Client: The site on my target, a DUF2493 domain-containing protein, includes a phenylalanine at the very end of the chain. The target sequence is: MKIAVIGSRTFDDAKFLSETLDAHNISLLISGGASGADALAEQYAHQKGVKTHIIKPDYKRFGRGATFVRNKEIVLSSEMLIAFWDGKSKGTQYTIEMARTHNVKVQVKYF

My starting nanobody, numbered sequentially rather than by an antibody scheme, is: QVQLQESGGGLVQAGDSLRLSCAASGRTFRNRVMGWFRQAPGKEREFVAASISKTFYADSVKGRFTISRNNAKNTVYLQMNSLKPEDTAVYYCVAARYVDEVTGLLPSRVDYWGQGTQVTVSS

Predicted starting complex, target first:
């Protein structure tokens, strides 16, 4: 399954992330290359030998909209999105809503 | 360490309302998932409700129970309306770090349990 991991930059619990991801059969881990949840997911994939696809914002091409464009690409590349969300970060909120609109399966772990 | 003390339990009749309170002591209240479990005689502990940035409810209590919190008083509440005999249980206040949007809290994810308060609903 192609699984995207998103979440708040304040997420720092590698053990909880690992336990969450271990419940899934992951063929491709998709990440935005940010700190927090993204970084921990990339570390998980490296340790487990899971293939990664890291989609970073292209500020040269898209300027201030780069993170929005990147997050849409993450959603459209995935079959499932797992979010580790503090309930506050607006980028994570918007990406969750976009995934639901595009019929991407969503799990949200609130912290 | 977080310590949790429930109050407000008792004996009521079907259709009545009851409000449970849980006083939390210790370090950090407002950055914690706070919630309620219940255990009926001979049954497993079951998730009832949780509160962090939003509220979460078991299907069996949706529309009847409301969780709320007062961070200034380090207190979480469970307002229980339209009580049924099947709501009879010991109610436990709980604290945890994470809550899943769909499944709520698992008992294995609970960091701290209160002592419990008995709620009995007679027919």

Consultant: All structures and binding effects here come from calculation, not experiment. That residue is target Phe111, which follows the strand from Val106 to Tyr110 and lies near Phe11, Asp13 and Phe16. The nanobody meets this surface with CDR2 and CDR3. Each step is compared with the baseline, the best design so far.

Client: The first step is p.Val99Phe + p.Asp100Gly in CDR3. Binder Val99 makes a backbone hydrogen bond with target Tyr110, and binder Asp100 lies against target Lys109 in a salt bridge.

Consultant: The pair is predicted to destabilize the complex severely, leaving no reliable binding mode. Glycine gives up the charge and loosens the backbone, which could be costly, but this step cannot separate the two mutations.

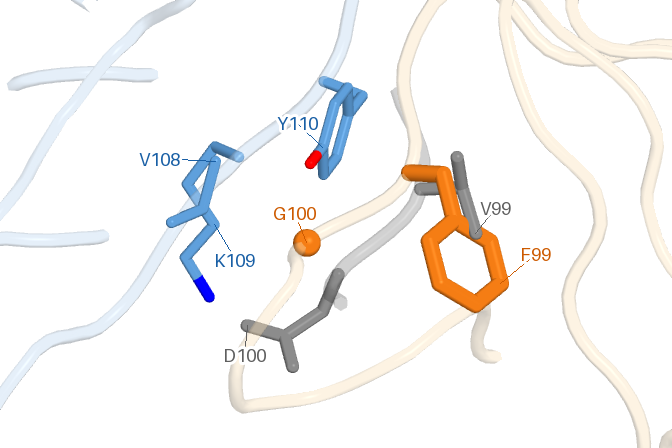
Mutations p.Val99Phe + p.Asp100Gly, overlaid on the baseline pose near target Val108, Lys109 and Tyr110, with old side chains gray, new ones orange and target residues blue. Only one of the repeated predictions is pictured each time, with dashes for its possible hydrogen bonds; the text goes by what most predictions agree on, which may be fewer bonds.

Client: What about p.Tyr98Lys? This CDR3 tyrosine rests against target Phe11, Asp13, Phe16 and Phe111, and hydrogen-bonds to Asp13.

Consultant: The calculation strongly disfavors it and finds no convincing placement. Lysine could in principle pair with Asp13, but a flexible, charged chain is probably a poor substitute for a ring among three phenylalanines.

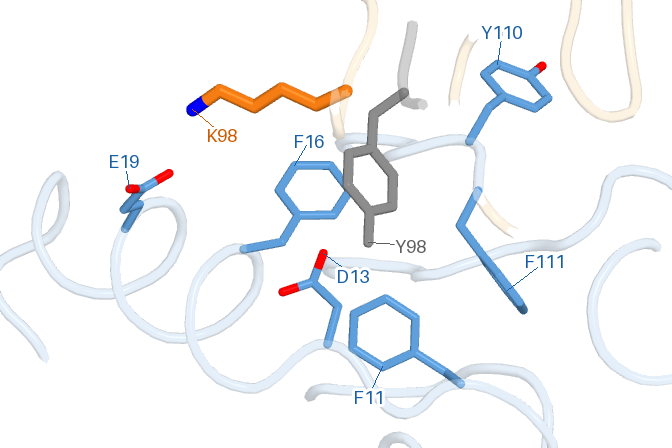
Mutation p.Tyr98Lys with target Phe11, Asp13, Phe16 and Phe111.

Client: Binder Pro107, further along CDR3, has no consistent contact with the target. How does p.Pro107Asp fare?

Consultant: The modelled interface deteriorates. The aspartate makes no lasting contact either, and binder Asp100 stops packing against target Lys109. Proline restricts the backbone, so it may help shape the loop from a distance.

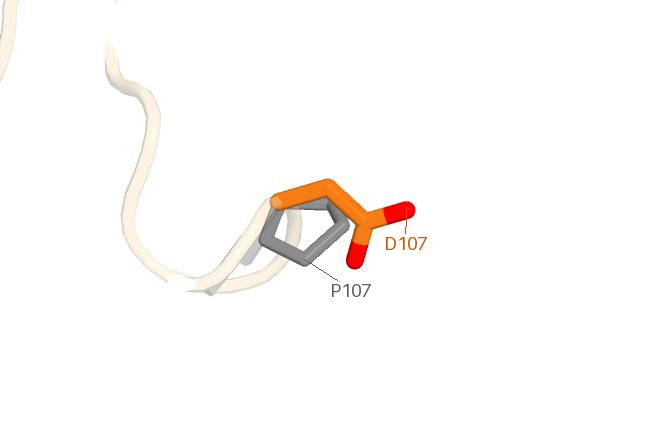
Mutation p.Pro107Asp, with no target residue close enough to draw.

Client: Next is p.Glu101Ile in CDR3. The glutamate forms a salt bridge with target Arg100, hydrogen-bonds backbone to backbone with target Val108, and leans on Val108 and Tyr110.

Consultant: This is expected to be a much weaker binder, and its position on the target becomes uncertain. A branched, nonpolar side chain may fit badly where the two backbones meet.

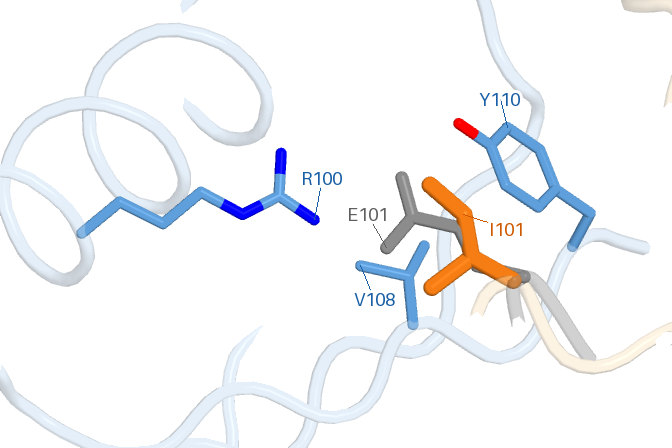
Mutation p.Glu101Ile with target Arg100, Val108 and Tyr110.

Client: And p.Arg97Asn? Binder Arg97, in CDR3, has a salt bridge with target Asp13.

Consultant: It is disfavored by the calculation. Asparagine only grazes target Tyr110 and Phe111. Being shorter and neutral, it cannot replace the charge pair, which likely explains the loss.

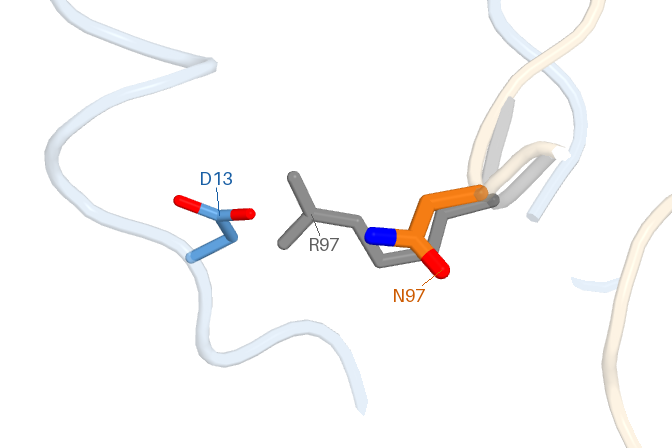
Mutation p.Arg97Asn with target Asp13.

Client: What happens with p.Glu101Trp, again replacing the glutamate that contacts target Arg100, Val108 and Tyr110?

Consultant: The modelled interface deteriorates sharply, and no dependable arrangement emerges. Tryptophan offers plenty of surface, but there may be too little room for it beside the target strand.

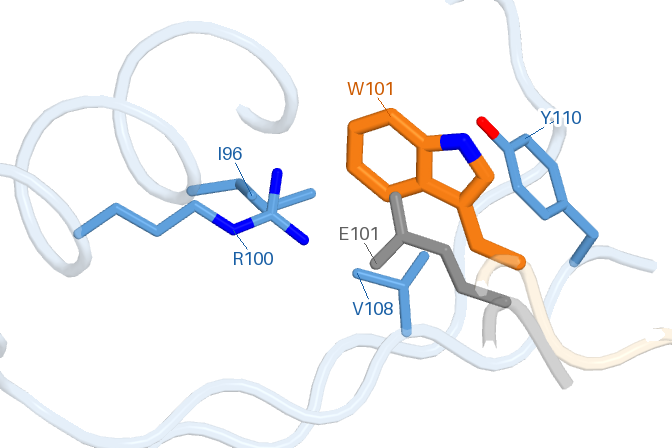
Mutation p.Glu101Trp with target Ile96, Arg100, Val108 and Tyr110.

Client: Then p.Asp100Ile, at the binder residue that pairs with target Lys109.

Consultant: A large destabilization of the complex is predicted, with the binding mode unresolved. Isoleucine could lie along the lysine's carbon chain but offers nothing to its charged tip, so this position seems to need more than packing.

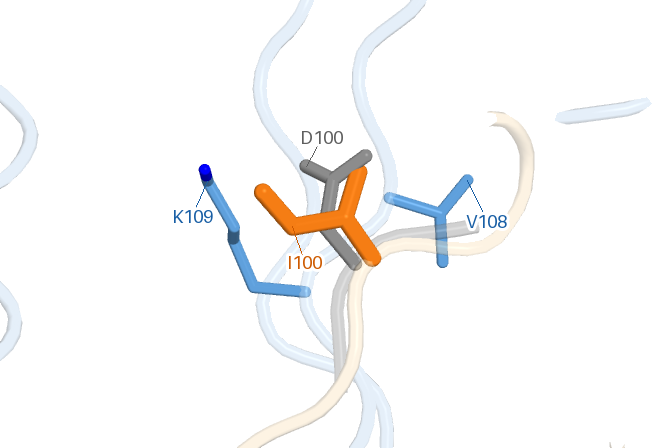
Mutation p.Asp100Ile with target Val108 and Lys109.

Client: How about p.Val99Ile? Binder Val99 holds target Tyr110 through a backbone hydrogen bond.

Consultant: That variant is expected to be a weaker binder. The hydrogen bond survives and the extra carbon gains no contact, so the contacts do not explain the decline.

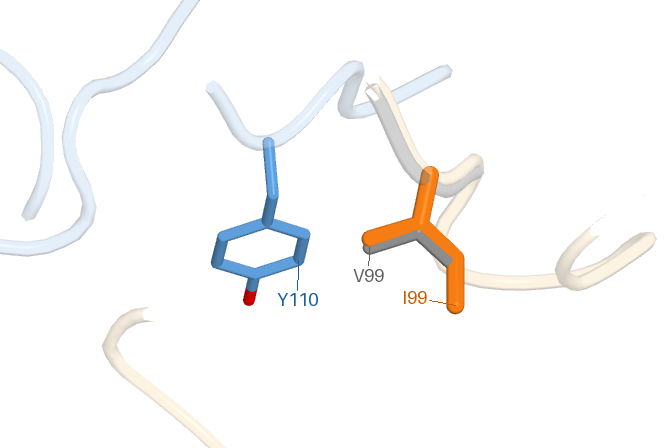
Mutation p.Val99Ile with target Tyr110.

Client: Consider p.Tyr98Lys + p.Val99Asp. These replace the binder's ring by target Asp13 and the three phenylalanines, along with the valine bonded to target Tyr110.

Consultant: The combination is heavily disfavored by the calculation and cannot be placed with confidence. Lys98 alone already behaves this way, so we learn only that Asp99 does not rescue it.

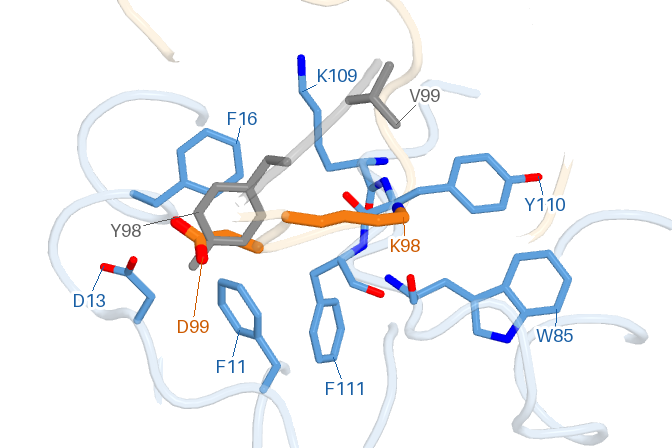
Mutations p.Tyr98Lys + p.Val99Asp, overlaid on the baseline pose near target Phe11, Asp13, Phe16, Tyr110 and Phe111.

Client: What does p.Glu101Ser do? The glutamate has its salt bridge to target Arg100, its backbone bond to Val108, and packing on Val108 and Tyr110.

Consultant: It is predicted to stabilize the complex and becomes the baseline. Serine gives up target Arg100 and Tyr110 but keeps both contacts with Val108, adding another hydrogen bond to that residue's backbone. Binder Asp100 now also touches and hydrogen-bonds to target Gln107. A small polar side chain probably lets the loop settle against the strand, which would fit the results for isoleucine and tryptophan.

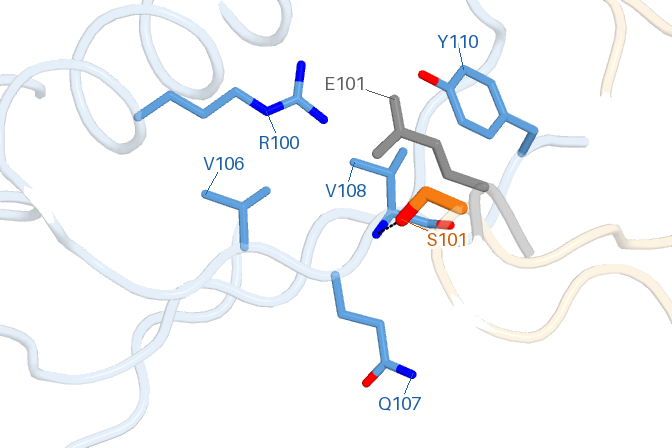
Mutation p.Glu101Ser with target Arg100, Gln107, Val108 and Tyr110.

Client: On that baseline comes p.Asp100Glu. Binder Asp100 now engages both target Gln107 and Lys109.

Consultant: Expect a far weaker binder, with no trustworthy placement in the model. The charge is unchanged, so geometry is the likely issue: one more carbon may carry the carboxylate past the spot where it serves both partners.

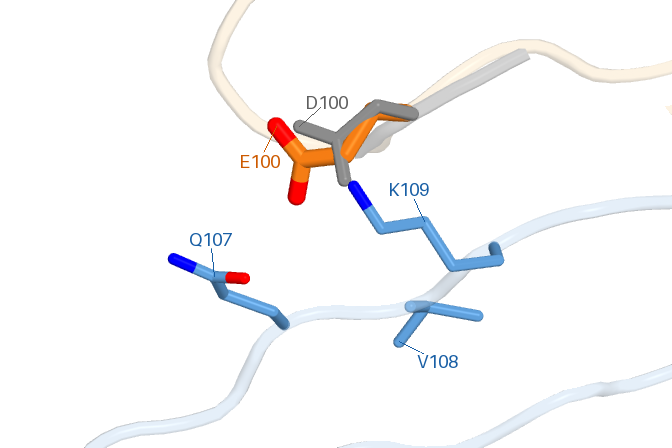
Mutation p.Asp100Glu with target Gln107, Val108 and Lys109.

Client: And p.Tyr98Ile, replacing the tyrosine that touches target Phe11, Phe16 and Phe111 and hydrogen-bonds to Asp13?

Consultant: The complex is predicted to be greatly destabilized, and the nanobody finds no clear seat. Being hydrophobic is apparently not enough, as isoleucine lacks both the broad ring and the hydroxyl.

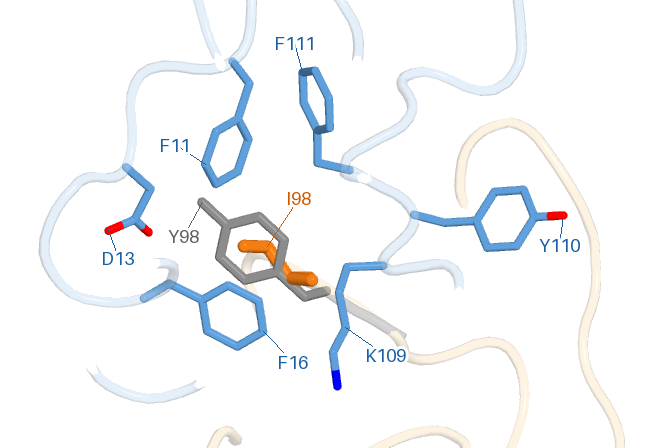
Mutation p.Tyr98Ile with target Phe11, Asp13, Phe16 and Phe111.

Client: Now p.Met34Arg + p.Ile52Val. Binder Met34 in CDR1 has no persistent target contact, while Ile52 in CDR2 sits against target Phe111.

Consultant: The modelled interface improves, and both mutations join the baseline. Val52 touches target Tyr110 as well as Phe111. Arg34 makes no regular contact, but binder Arg32 gains a hydrogen bond to the backbone of target Phe111. The loops may fit more closely around the target's chain end, though neither mutation can be credited separately.

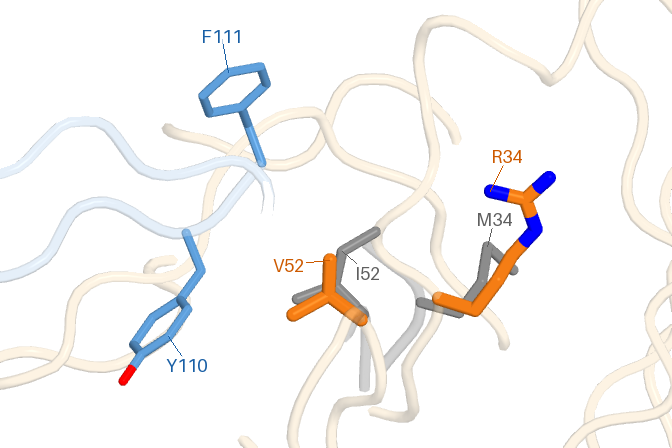
Mutations p.Met34Arg + p.Ile52Val with target Tyr110 and Phe111.

Client: What about the reversion p.Ser101Glu? Binder Ser101 nestles against target Val108 with two hydrogen bonds to its backbone.

Consultant: It is strongly disfavored by the calculation. Glutamate regains the salt bridge to target Arg100 and the contact with Tyr110, but the extra bond to Val108 goes. Binder Asp100 also loses target Gln107, and binder Arg32 loses its bond to Phe111. The salt bridge seems to be worth less than the fit it displaces.

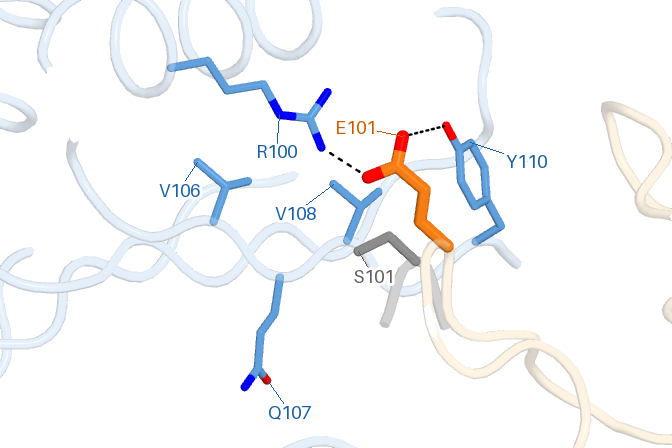
Mutation p.Ser101Glu with target Arg100, Gln107, Val108 and Tyr110.

Client: How does p.Tyr98Ile do on this baseline, where the tyrosine still meets target Asp13 and all three phenylalanines?

Consultant: The modelled interface deteriorates badly. This time the variant can be placed, with Ile98 against target Phe16 and Lys109. The contacts with Phe11, Asp13 and Phe111 are gone, suggesting that isoleucine cannot span the patch.

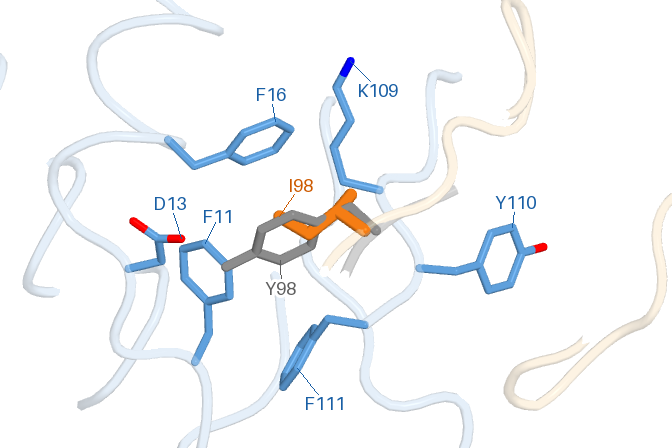
Mutation p.Tyr98Ile with target Phe11, Asp13, Phe16, Lys109 and Phe111.

Client: And p.Tyr98Ile + p.Pro107Asp, changing that same well-connected tyrosine and the binder proline that stays clear of the target?

Consultant: Together they are expected to give a much weaker binder. Ile98 reaches target Phe11, Phe16 and Lys109 but misses Asp13 and Phe111. Asp107 finds no regular partner, and binder Asp100 lets go of target Gln107. Each mutation is disfavored alone, and nothing suggests that they compensate for each other.

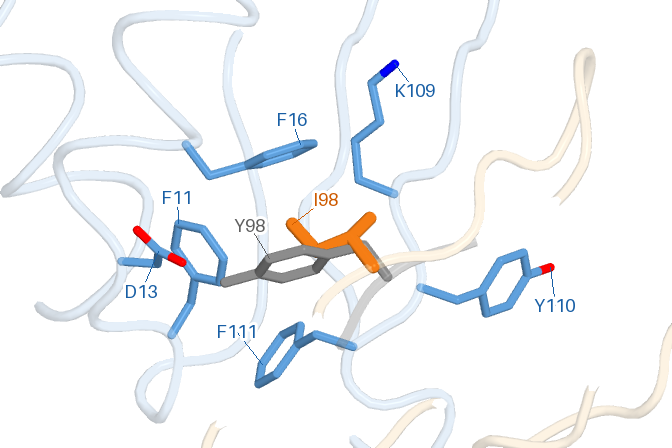
The p.Tyr98Ile site with target Phe11, Asp13, Phe16, Lys109 and Phe111.

Client: What about p.Val99Phe by itself? The valine still has just its backbone bond to target Tyr110.

Consultant: The calculation favors it, so it enters the baseline. Phe99 keeps the bond and adds packing against Tyr110, probably because its ring reaches a surface that valine and isoleucine miss. This points to Gly100 as the problem in the first step, although the baseline has changed since then.

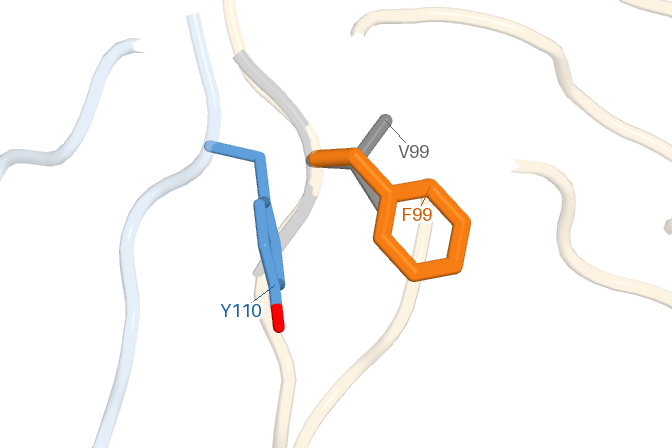
Mutation p.Val99Phe with target Tyr110.

Client: With Phe99 present, what does p.Ser101Glu do to the serine's hold on target Val108?

Consultant: It is predicted to destabilize the complex substantially. Glutamate again reaches target Arg100 and Tyr110 at the cost of the extra bond to Val108, while binder Asp100 and Val102 both lose contact with target Gln107. The longer side chain probably shifts this stretch of the loop away from Gln107.

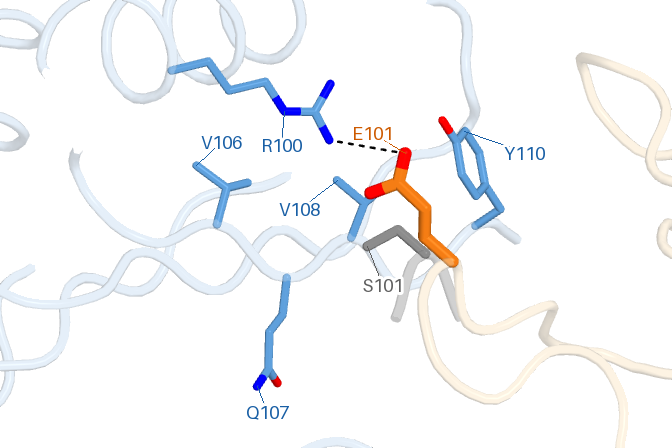
Mutation p.Ser101Glu with target Arg100, Gln107, Val108 and Tyr110.

Client: Which design comes out best overall?

Consultant: The one carrying p.Met34Arg + p.Ile52Val + p.Val99Phe + p.Glu101Ser. It is expected to be a far stronger binder than the start, and its interface is modelled with confidence. Its sequence is: QVQLQESGGGLVQAGDSLRLSCAASGRTFRNRVRGWFRQAPGKEREFVAASVSKTFYADSVKGRFTISRNNAKNTVYLQMNSLKPEDTAVYYCVAARYFDSVTGLLPSRVDYWGQGTQVTVSS

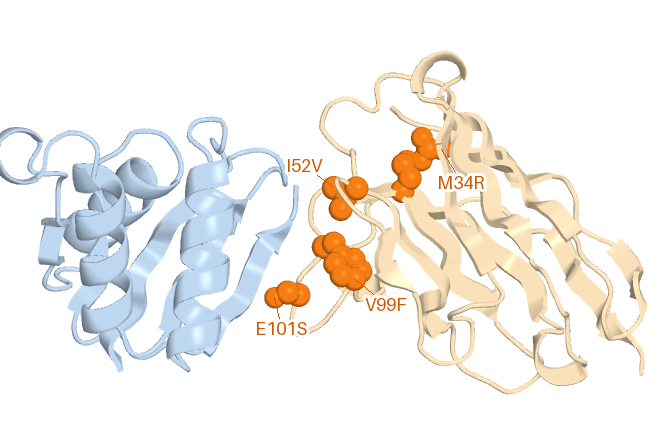
The whole final complex, with the target pale blue, the binder pale orange and the side chains that differ from the start as orange spheres.

Client: So what does this target want from a binder?

Consultant: The predictions favor a CDR3 that runs along the target strand, with backbone bonds from binder position 99 to Tyr110 and from 101 to Val108. They prefer phenylalanine at 99 for packing, a short acidic aspartate at 100 for target Gln107 and Lys109, and a small polar serine at 101. Binder Tyr98 covers the three target phenylalanines, and both it and Arg97 engage target Asp13.

Around that core, binder Val52, Lys54 and Phe56 pack against target Tyr110. Binder Arg30 and Arg109 pair with target Asp12 and Glu19, though those bridges are never varied.

The predictions argue against lysine or isoleucine at binder position 98, asparagine at 97, isoleucine at 99, and aspartate in place of Pro107. They also disfavor lengthening or neutralizing Asp100, and larger side chains at 101, even one that offers a salt bridge.